Client: The target is Immunity protein 50 from Bacillota, possibly a single domain of it: MGLLLEKTEFELDIQTKDSAFFVSPGDDRDGLQYSIECSFKNKEFEGANVSPALIINWIETNVKKFENLVNLNFEVETVEEADKREDTFYVVEHEPLENYKLTVLEIQNDKAHIKCIGTAIIDGYSVPYTTGEFEIDCWLPIITNQNDWAKFDL

The starting nanobody, numbered sequentially like the target, is: QVQLQESGGGLVQAGGSLRLSCAASGRIDSSYAVGWFRQAPGKEREFVAAIRGPRGLTKYVDSVKGRFTISRDNSKNTVYLEMNSLKPEDTAVYYCGAEGFGPKKLSGEENYDYWGQGTQVTVSS

Here is the predicted structure of the unmutated complex.
Amino acid sequence: MGLLLEKTEFELDIQTKDSAFFVSPGDDRDGLQYSIECSFKNKEFEGANVSPALIINWIETNVKKFENLVNLNFEVETVEEADKREDTFYVVEHEPLENYKLTVLEIQNDKAHIKCIGTAIIDGYSVPYTTGEFEIDCWLPIITNQNDWAKFDL
Amino acid sequence: QVQLQESGGGLVQAGGSLRLSCAASGRIDSSYAVGWFRQAPGKEREFVAAIRGPRGLTKYVDSVKGRFTISRDNSKNTVYLEMNSLKPEDTAVYYCGAEGFGPKKLSGEENYDYWGQGTQVTVSS
């Protein structure tokens, strides 16, 4: 489980506070909000050593309980929407995603199982710039406050 | 609990440079965002620049791109804002803020949980 970028597999880095499923409790009128960060271990990709990373900023929901996050989907279909949300994929530099779909598959043992598929901008400096298909499938620590990191020896 | 302290403000002529520092008295993990905001008299506080994460994700408001550079020195637990080619329009009190947990939009001041007291920057024509 990790990242498949084009045909290259990367391993999730879990020895860092940069890979997590963040959940902020809503108030009594607002549902839970969540965001993710996935950081991947260094590996050679297209002639360079890279450590890819995904950041998806706050997603608002109407659900009030953690277990009700399961099976939620969130989609961004354009680079303009991703840029406005500041959702980014880092390969060579941080670029907005062209599109993605994020699914919360299950929640178990203080972790969330997520799947994220889409298209990333790989090299924004090339003319034309290059893109790549990606699929992320991993378990992320659930973090709601600073004390939760200790559950994962972080 | 994080306490933030800005420094490096002052009076400078247009075209000049200043470097602001934001020193933290608590641990700031690399996953935290640290942002600079500014407030001119009679105006709302506005986003200037922010930095997040170990890969140094940065964001700048358009009016400062190419002139301002945000950087971080984790060994000193300090974030810097290097301001070059200063204009009278850059005159404001500059505040640093730190994000608590989780990725949020860098430019939204409501997403920062800890704030410093501010440092005055005055750019004369």

Consultant: All structures and binding effects here are computed estimates, and only experiments could confirm them.

Client: The first trial is p.Ser31Tyr + p.Arg55Ser + p.Gly56Asn + p.Pro103His. What does it do?

Consultant: On the target, Ser31 rests against Lys17 and Gly56 grazes His94. The binder's Arg55, in CDR2, hydrogen-bonds to the target's Ser39 and the backbone of Ser51 and Pro52, while lying against Ser51, Ala53 and Tyr90. Pro103, in CDR3, nestles against the target's Phe22, Ser35, Ile55 and Asn57. Predicted affinity falls sharply, and no reliable binding arrangement emerges. Two well-connected residues go at once, so neither can be singled out.

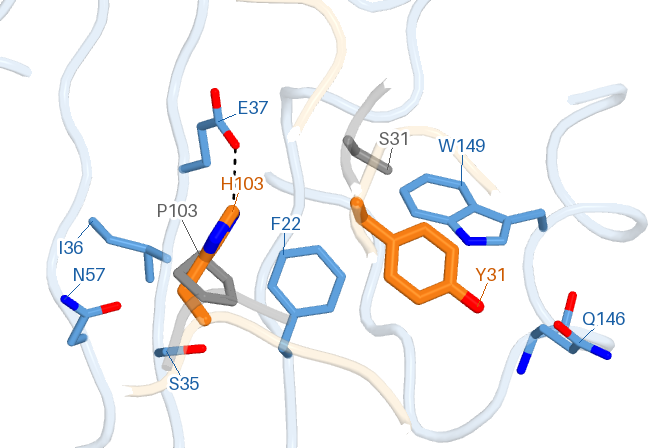
Binder changes p.Pro103His and p.Ser31Tyr with target Phe22, Ser35, Asn57 and Gln146, old side chains in gray, new ones in orange and target residues in blue. Each close-up shows one of several predicted models, with close polar atoms joined by dashes; the text counts only contacts that most of the models share.

Client: What about p.Lys104Pro?

Consultant: This CDR3 lysine leans on the target's Trp58, and its backbone hydrogen-bonds to the target's Asn57. The variant is expected to be a weaker binder. The bond survives, but the Trp58 contact disappears and neighboring Pro103 leaves the target's Ile55. Proline probably lacks the reach and may bend the loop.

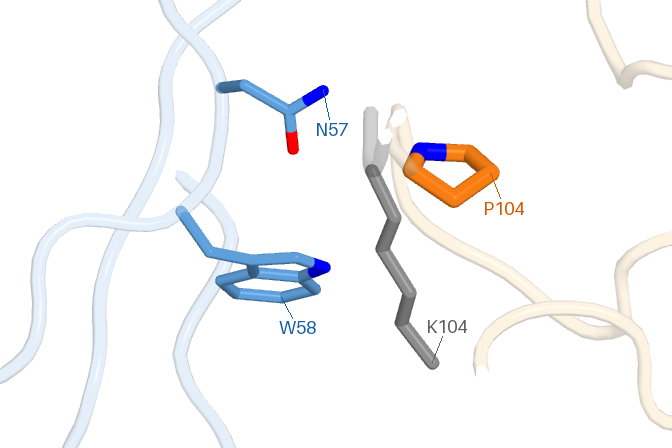
Binder change p.Lys104Pro with target Asn57 and Trp58.

Client: And p.Pro103Gln by itself?

Consultant: That removes the ring sitting against the target's Phe22, Ser35, Ile55 and Asn57. Predicted affinity falls a long way, leaving no dependable model of the complex. A longer, polar side chain may fit this partly hydrophobic patch poorly, and the loop loses proline's stiffness.

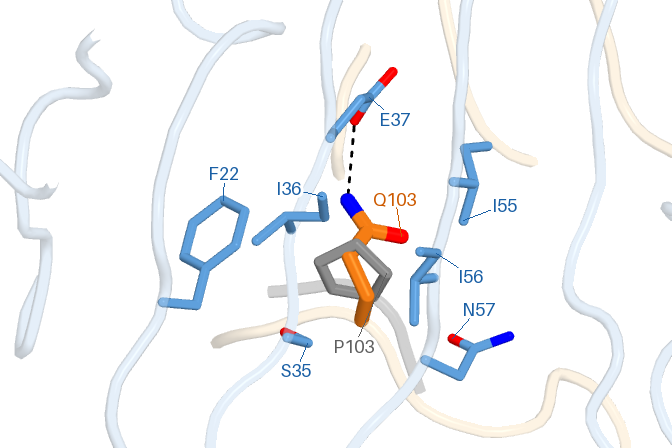
Binder change p.Pro103Gln with target Phe22, Ser35, Ile55 and Asn57.

Client: How does p.Ser30Arg + p.Phe101Val + p.Pro103Arg + p.Ser107Pro fare?

Consultant: Besides Pro103's patch, this involves the target's Asp18, brushed by Ser30, its Asn145, touched by Phe101, and its Glu86, hydrogen-bonded to Ser107. A much weaker binder is expected, with its placement uncertain. Arginine may be too bulky at 103, though the other changes could contribute.

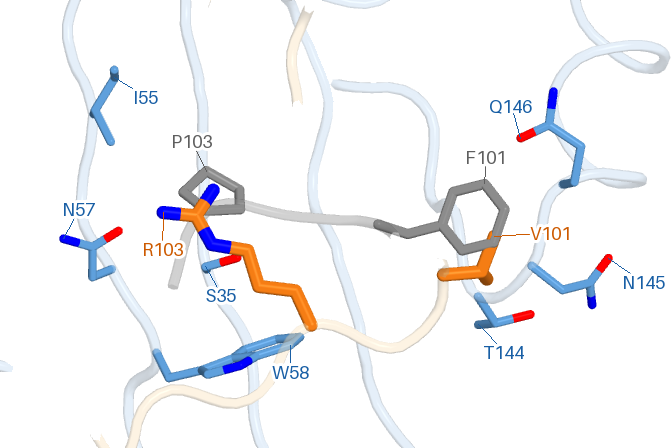
Binder changes p.Pro103Arg and p.Phe101Val, laid onto the earlier design's pose, with target Ser35, Ile55, Asn57 and Asn145.

Client: What happens with p.Arg55Gln?

Consultant: The binder gives up the arginine that reaches the target's Ser39, Ser51 and Tyr90. Predicted affinity falls, and the binding geometry becomes doubtful. Glutamine can hydrogen-bond, but it is shorter and uncharged, so it probably cannot reproduce that network.

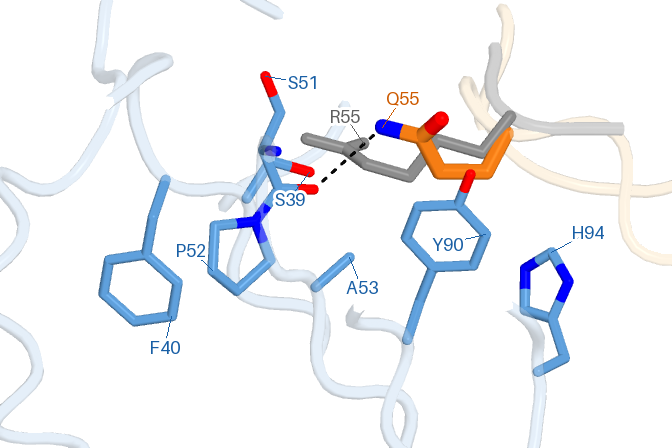
Binder change p.Arg55Gln with target Ser39, Ser51, Pro52 and Tyr90.

Client: Suppose the changes are p.Pro54Ile + p.Arg55Lys + p.Pro103Ala + p.Lys104Tyr?

Consultant: Pro54 sits against the target's Asp18, Arg55 holds its network, and Pro103 and Lys104 cover the target from Phe22 to Trp58. This combination is expected to be a weaker binder, though it still docks. Ile54 only skims the target's Thr16 and Asp18, and Lys55 keeps just a contact with Ser51. Ala103 touches the target's Phe22 and Glu37, with backbone bonds to Ser35 and Trp58. Tyr104 retains the bond to the target's Asn57 but not the Trp58 contact. Thinner packing may explain the loss.

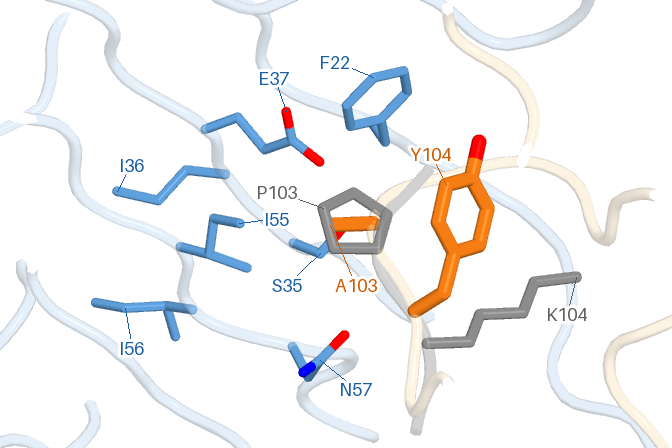
Binder changes p.Pro103Ala and p.Lys104Tyr with target Phe22, Ser35, Glu37 and Asn57.

Client: And p.Asp29Gln + p.Arg55Thr + p.Pro103Tyr + p.Leu106Tyr?

Consultant: Asp29, in CDR1, forms a salt bridge with the target's Lys17, and Leu106 bonds through its backbone to the target's Glu86. With these replaced alongside Arg55 and Pro103, predicted affinity falls steeply and no convincing complex forms. All three binder loops change, so the cause cannot be isolated.

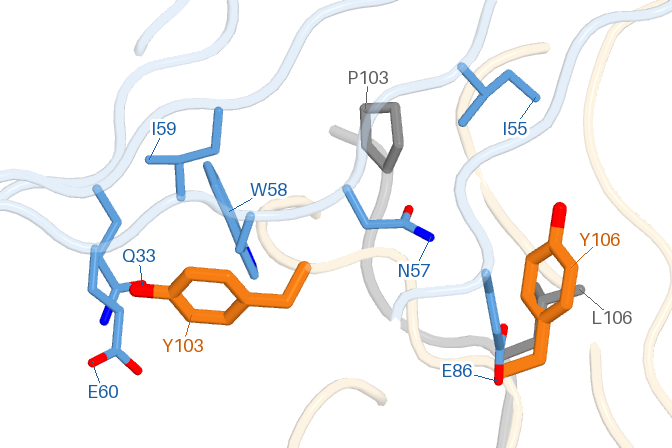
Binder changes p.Pro103Tyr and p.Leu106Tyr, laid onto the earlier design's pose, with target Ile55, Asn57, Trp58 and Glu86.

Client: What does p.Arg55Ser do alone?

Consultant: It again replaces the side chain stretching toward the target's Ser39 and Ser51. The result is expected to be a far weaker binder, with no settled position on the target. Serine is probably too short, and this change alone could account for the first trial's outcome.

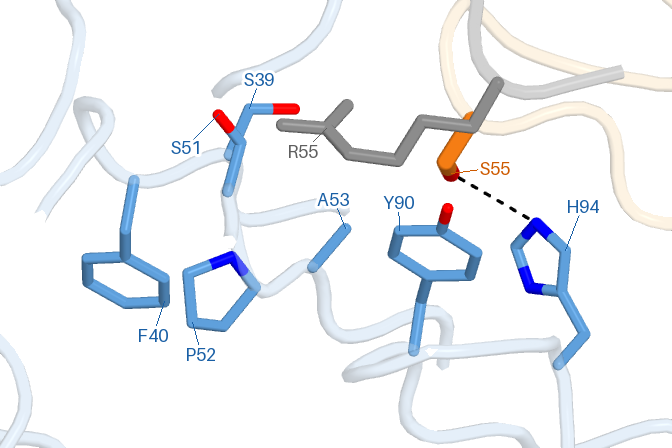
Binder change p.Arg55Ser with target Ser39, Ser51, Ala53 and Tyr90.

Client: How about p.Arg55Gly + p.Phe101Met + p.Pro103Ala + p.Lys104Tyr?

Consultant: These touch Arg55's network and the CDR3 contacts with the target's Asn145, Phe22 and Trp58. Predicted affinity falls heavily, without a trustworthy docking. Ala103 and Tyr104 still allowed a complex earlier, which casts suspicion on Gly55, though Met101 is not cleared.

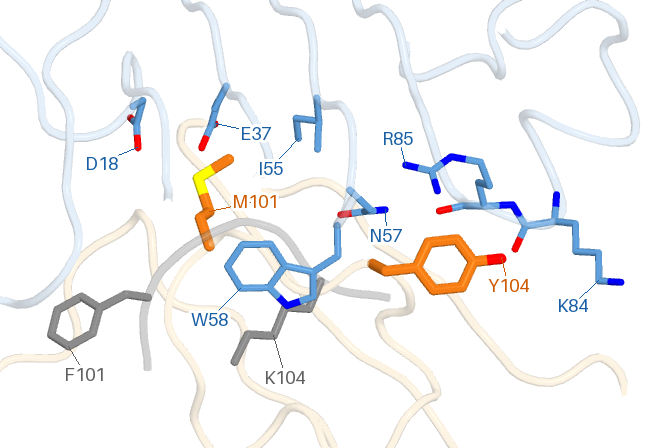
Binder changes p.Phe101Met and p.Lys104Tyr, laid onto the earlier design's pose, with target Asp18, Glu37, Asn57 and Trp58.

Client: What comes of p.Arg55Glu + p.Gly56Leu + p.Leu57Phe + p.Pro103Val?

Consultant: Arg55 and Pro103 are replaced again, as are Gly56 and Leu57, both beside the target's His94. A much weaker binder is expected, and its orientation is unresolved. Glutamate would plausibly be unwelcome near the backbone oxygens that likely accept arginine's hydrogen bonds, but it is not tested alone.

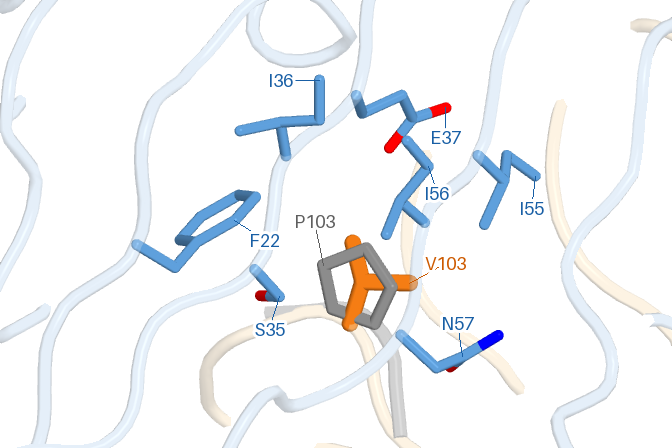
Binder change p.Pro103Val with target Phe22, Ser35, Ile55 and Asn57.

Client: And p.Asp29Leu + p.Pro54Tyr + p.Lys59Arg + p.Lys105Asn?

Consultant: Asp29 pairs with the target's Lys17, and Pro54 meets its Asp18. Lys59 and Lys105 both lie against the target's Glu86, with Lys105 also bonding to the Lys84 backbone. Predicted affinity falls markedly, and no credible arrangement remains. Keeping Arg55 and Pro103 is apparently not enough.

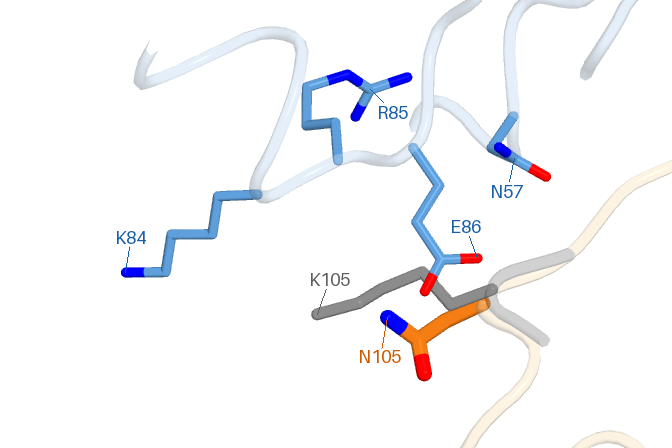
Binder change p.Lys105Asn with target Asn57, Lys84, Arg85 and Glu86.

Client: What about p.Arg52Val?

Consultant: This CDR2 arginine only brushes the target's Ile55 and Asn57. The variant is expected to be a far weaker binder, with no well-defined complex. Such light contacts do not explain that. Arginine may support the loops or complement the target's acidic surface.

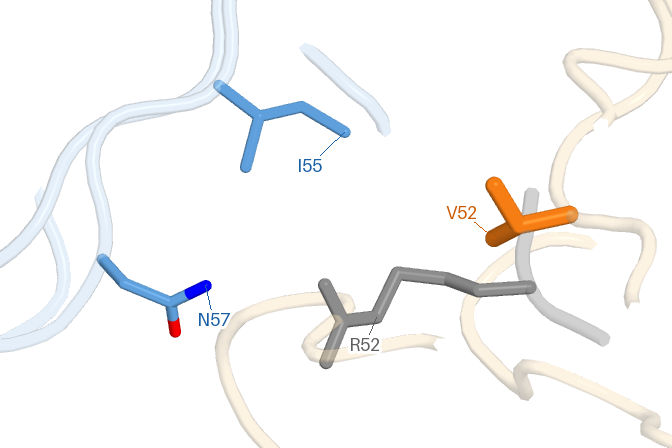
Binder change p.Arg52Val with target Ile55 and Asn57.

Client: How does p.Ser107Asn turn out?

Consultant: The binder's serine hydrogen-bonds to the target's Glu86. Predicted affinity falls. Asparagine makes only glancing contact there, perhaps because its larger amide cannot take up the hydroxyl's position.

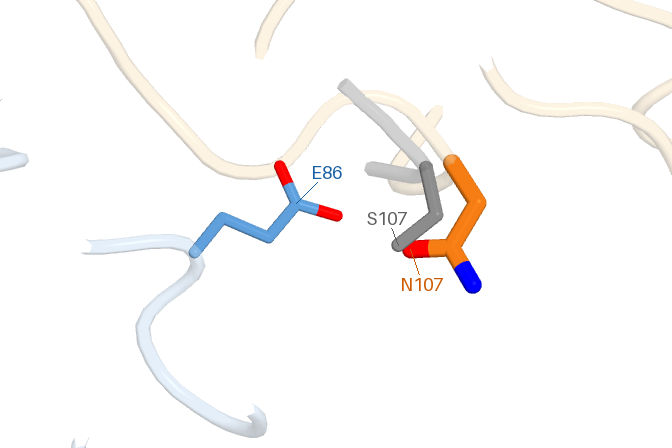
Binder change p.Ser107Asn with target Glu86.

Client: And p.Gly56Ser?

Consultant: That glycine in CDR2 just grazes the target's His94. Predicted affinity rises, making this the running best. Serine hardly touches His94 either, but the neighboring Arg55 gains a backbone hydrogen bond to it. Serine may steady the loop by restricting a flexible position.

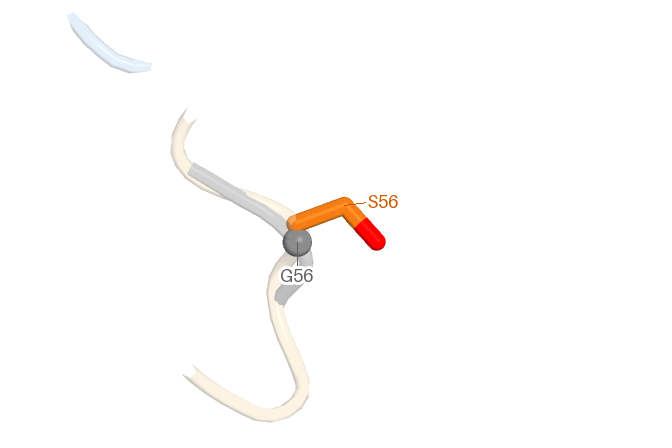
Binder change p.Gly56Ser, with no target residue close enough to draw.

Client: With Ser56 kept, what does p.Gly53Val + p.Arg55Lys + p.Glu99Arg + p.Gly100Glu do?

Consultant: Gly53 and Glu99 have no lasting target contact, Gly100 bonds through its backbone to the target's Gln146, and Arg55 now spans the target's Ser39, Ser51, Ala53, Tyr90 and His94. A much stronger binder is expected, and it becomes the running best.

Lys55 loses the Ser39 bond but keeps the rest, so a long, positive side chain seems sufficient here. Val53 skims the target's Asp18 and Glu37, Glu100 skims Gln146, and Arg99 makes no consistent contact. Elsewhere, Tyr32 gains a hydrogen bond to the target's Glu37, Pro54 settles against it, and Arg52 meets the target's Ile55. Meanwhile Asp29 loses its salt bridge, and Pro103 leaves the target's Ile55 and Asn57. The loops may be reseating, but no single change can take the credit.

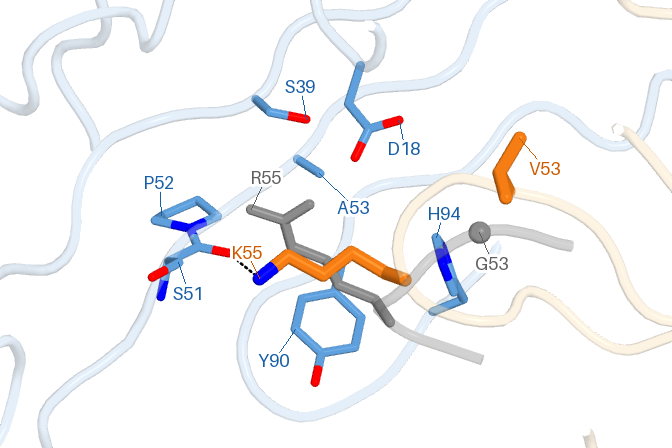
Binder changes p.Arg55Lys and p.Gly53Val with target Asp18, Ser39, Ser51, Tyr90 and His94.

Client: Starting from those changes, what about p.Glu100Arg?

Consultant: The binder's glutamate makes only faint contact with the target's Gln146. Predicted affinity falls sharply. Arg100 forms a backbone bond to Gln146, and Phe101 and Pro103 gain contacts around the target's Asn57 and Trp58. However, Arg52 loses its bond to that Asn57, and Pro54 leaves the target's Glu37 and Ile55. A positive charge beside Arg99 may shift CDR3 at the expense of CDR2.

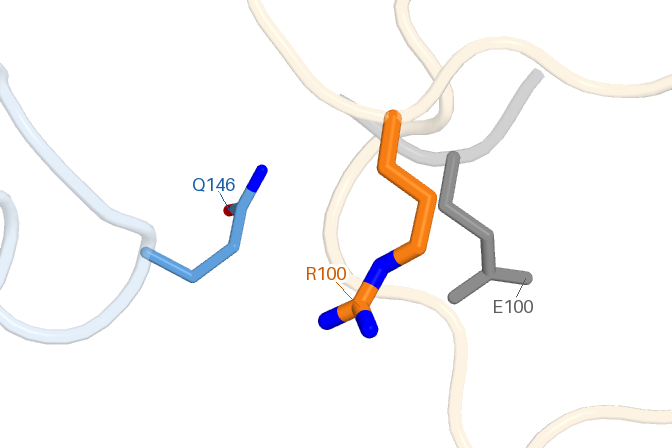
Binder change p.Glu100Arg with target Gln146.

Client: And p.Arg52Ser + p.Leu57Phe + p.Lys59Arg + p.Ser107Pro?

Consultant: In the running best, Arg52 forms a salt bridge with the target's Glu37, lies on Ile55 and bonds to Asn57. Leu57 covers the target's Thr88 and His94, Lys59 pairs with Glu86, and Ser107 has no lasting contact. This variant is expected to be a much weaker binder.

Phe57 adds contact with the target's Glu86 and a backbone bond to His94, Arg59 pairs with both Asp83 and Glu86, and Pro107 brushes Glu86. But Ser52 makes no stable contact, and Tyr32 loses its bond to the target's Glu37. Losing Arg52 is the likeliest cause, consistent with p.Arg52Val, though it is not isolated here.

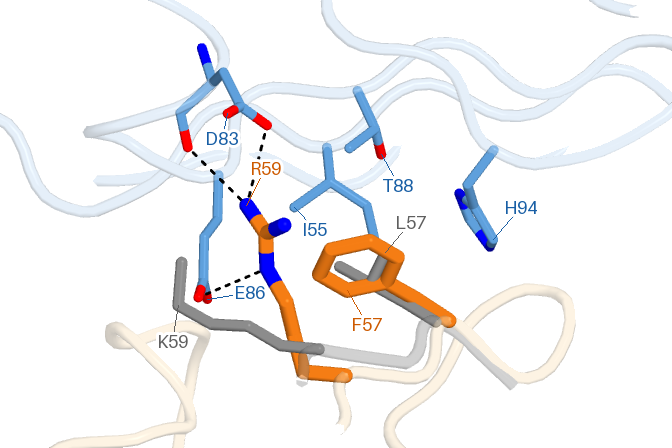
Binder changes p.Leu57Phe and p.Lys59Arg with target Asp83, Glu86, Thr88 and His94.

Client: Which design is best overall?

Consultant: The one carrying p.Gly53Val + p.Arg55Lys + p.Gly56Ser + p.Glu99Arg + p.Gly100Glu. Its interface is modelled with confidence, and it is expected to be a much stronger binder than the start: QVQLQESGGGLVQAGGSLRLSCAASGRIDSSYAVGWFRQAPGKEREFVAAIRVPKSLTKYVDSVKGRFTISRDNSKNTVYLEMNSLKPEDTAVYYCGAREFGPKKLSGEENYDYWGQGTQVTVSS

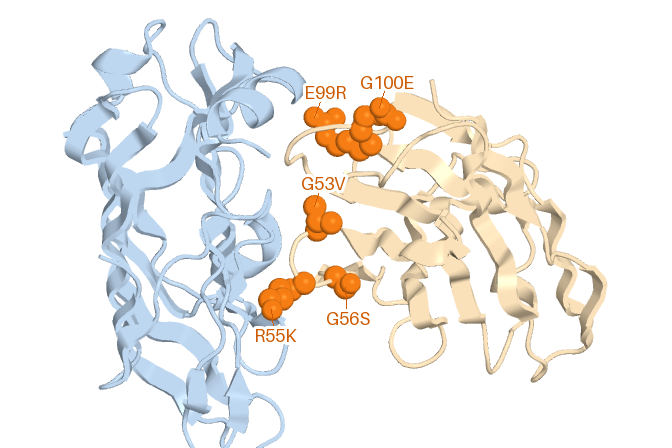
The final complex, with the target pale blue, the binder pale orange and side chains that differ from the start as orange spheres.

Client: So what does this target want from a binder?

Consultant: The predictions favor positive side chains facing its acidic residues: binder Arg52 at Glu37, Lys59 at Glu86 and Lys104 at Asp27. Binder position 55 suits a long, positive arginine or lysine reaching the target's Ser51 and Tyr90, with serine favored over glycine at 56. Tyr32 supplies a further bond to the target's Glu37.

For packing, the favored design places Pro54 against the target's Glu37 and Ile55, Leu57 over Thr88 and His94, and compact Pro103 against Phe22 and Ser35. Its Phe101 lies along the target's Phe22 and Ile143 to Gln146, although that position is never changed alone.

The predictions argue against small residues at binder position 52, short or uncharged ones at 55, arginine at 100, long side chains at 103, proline at 104 and asparagine at 107. They also disfavor gaining contacts elsewhere at the cost of those around the target's Glu37.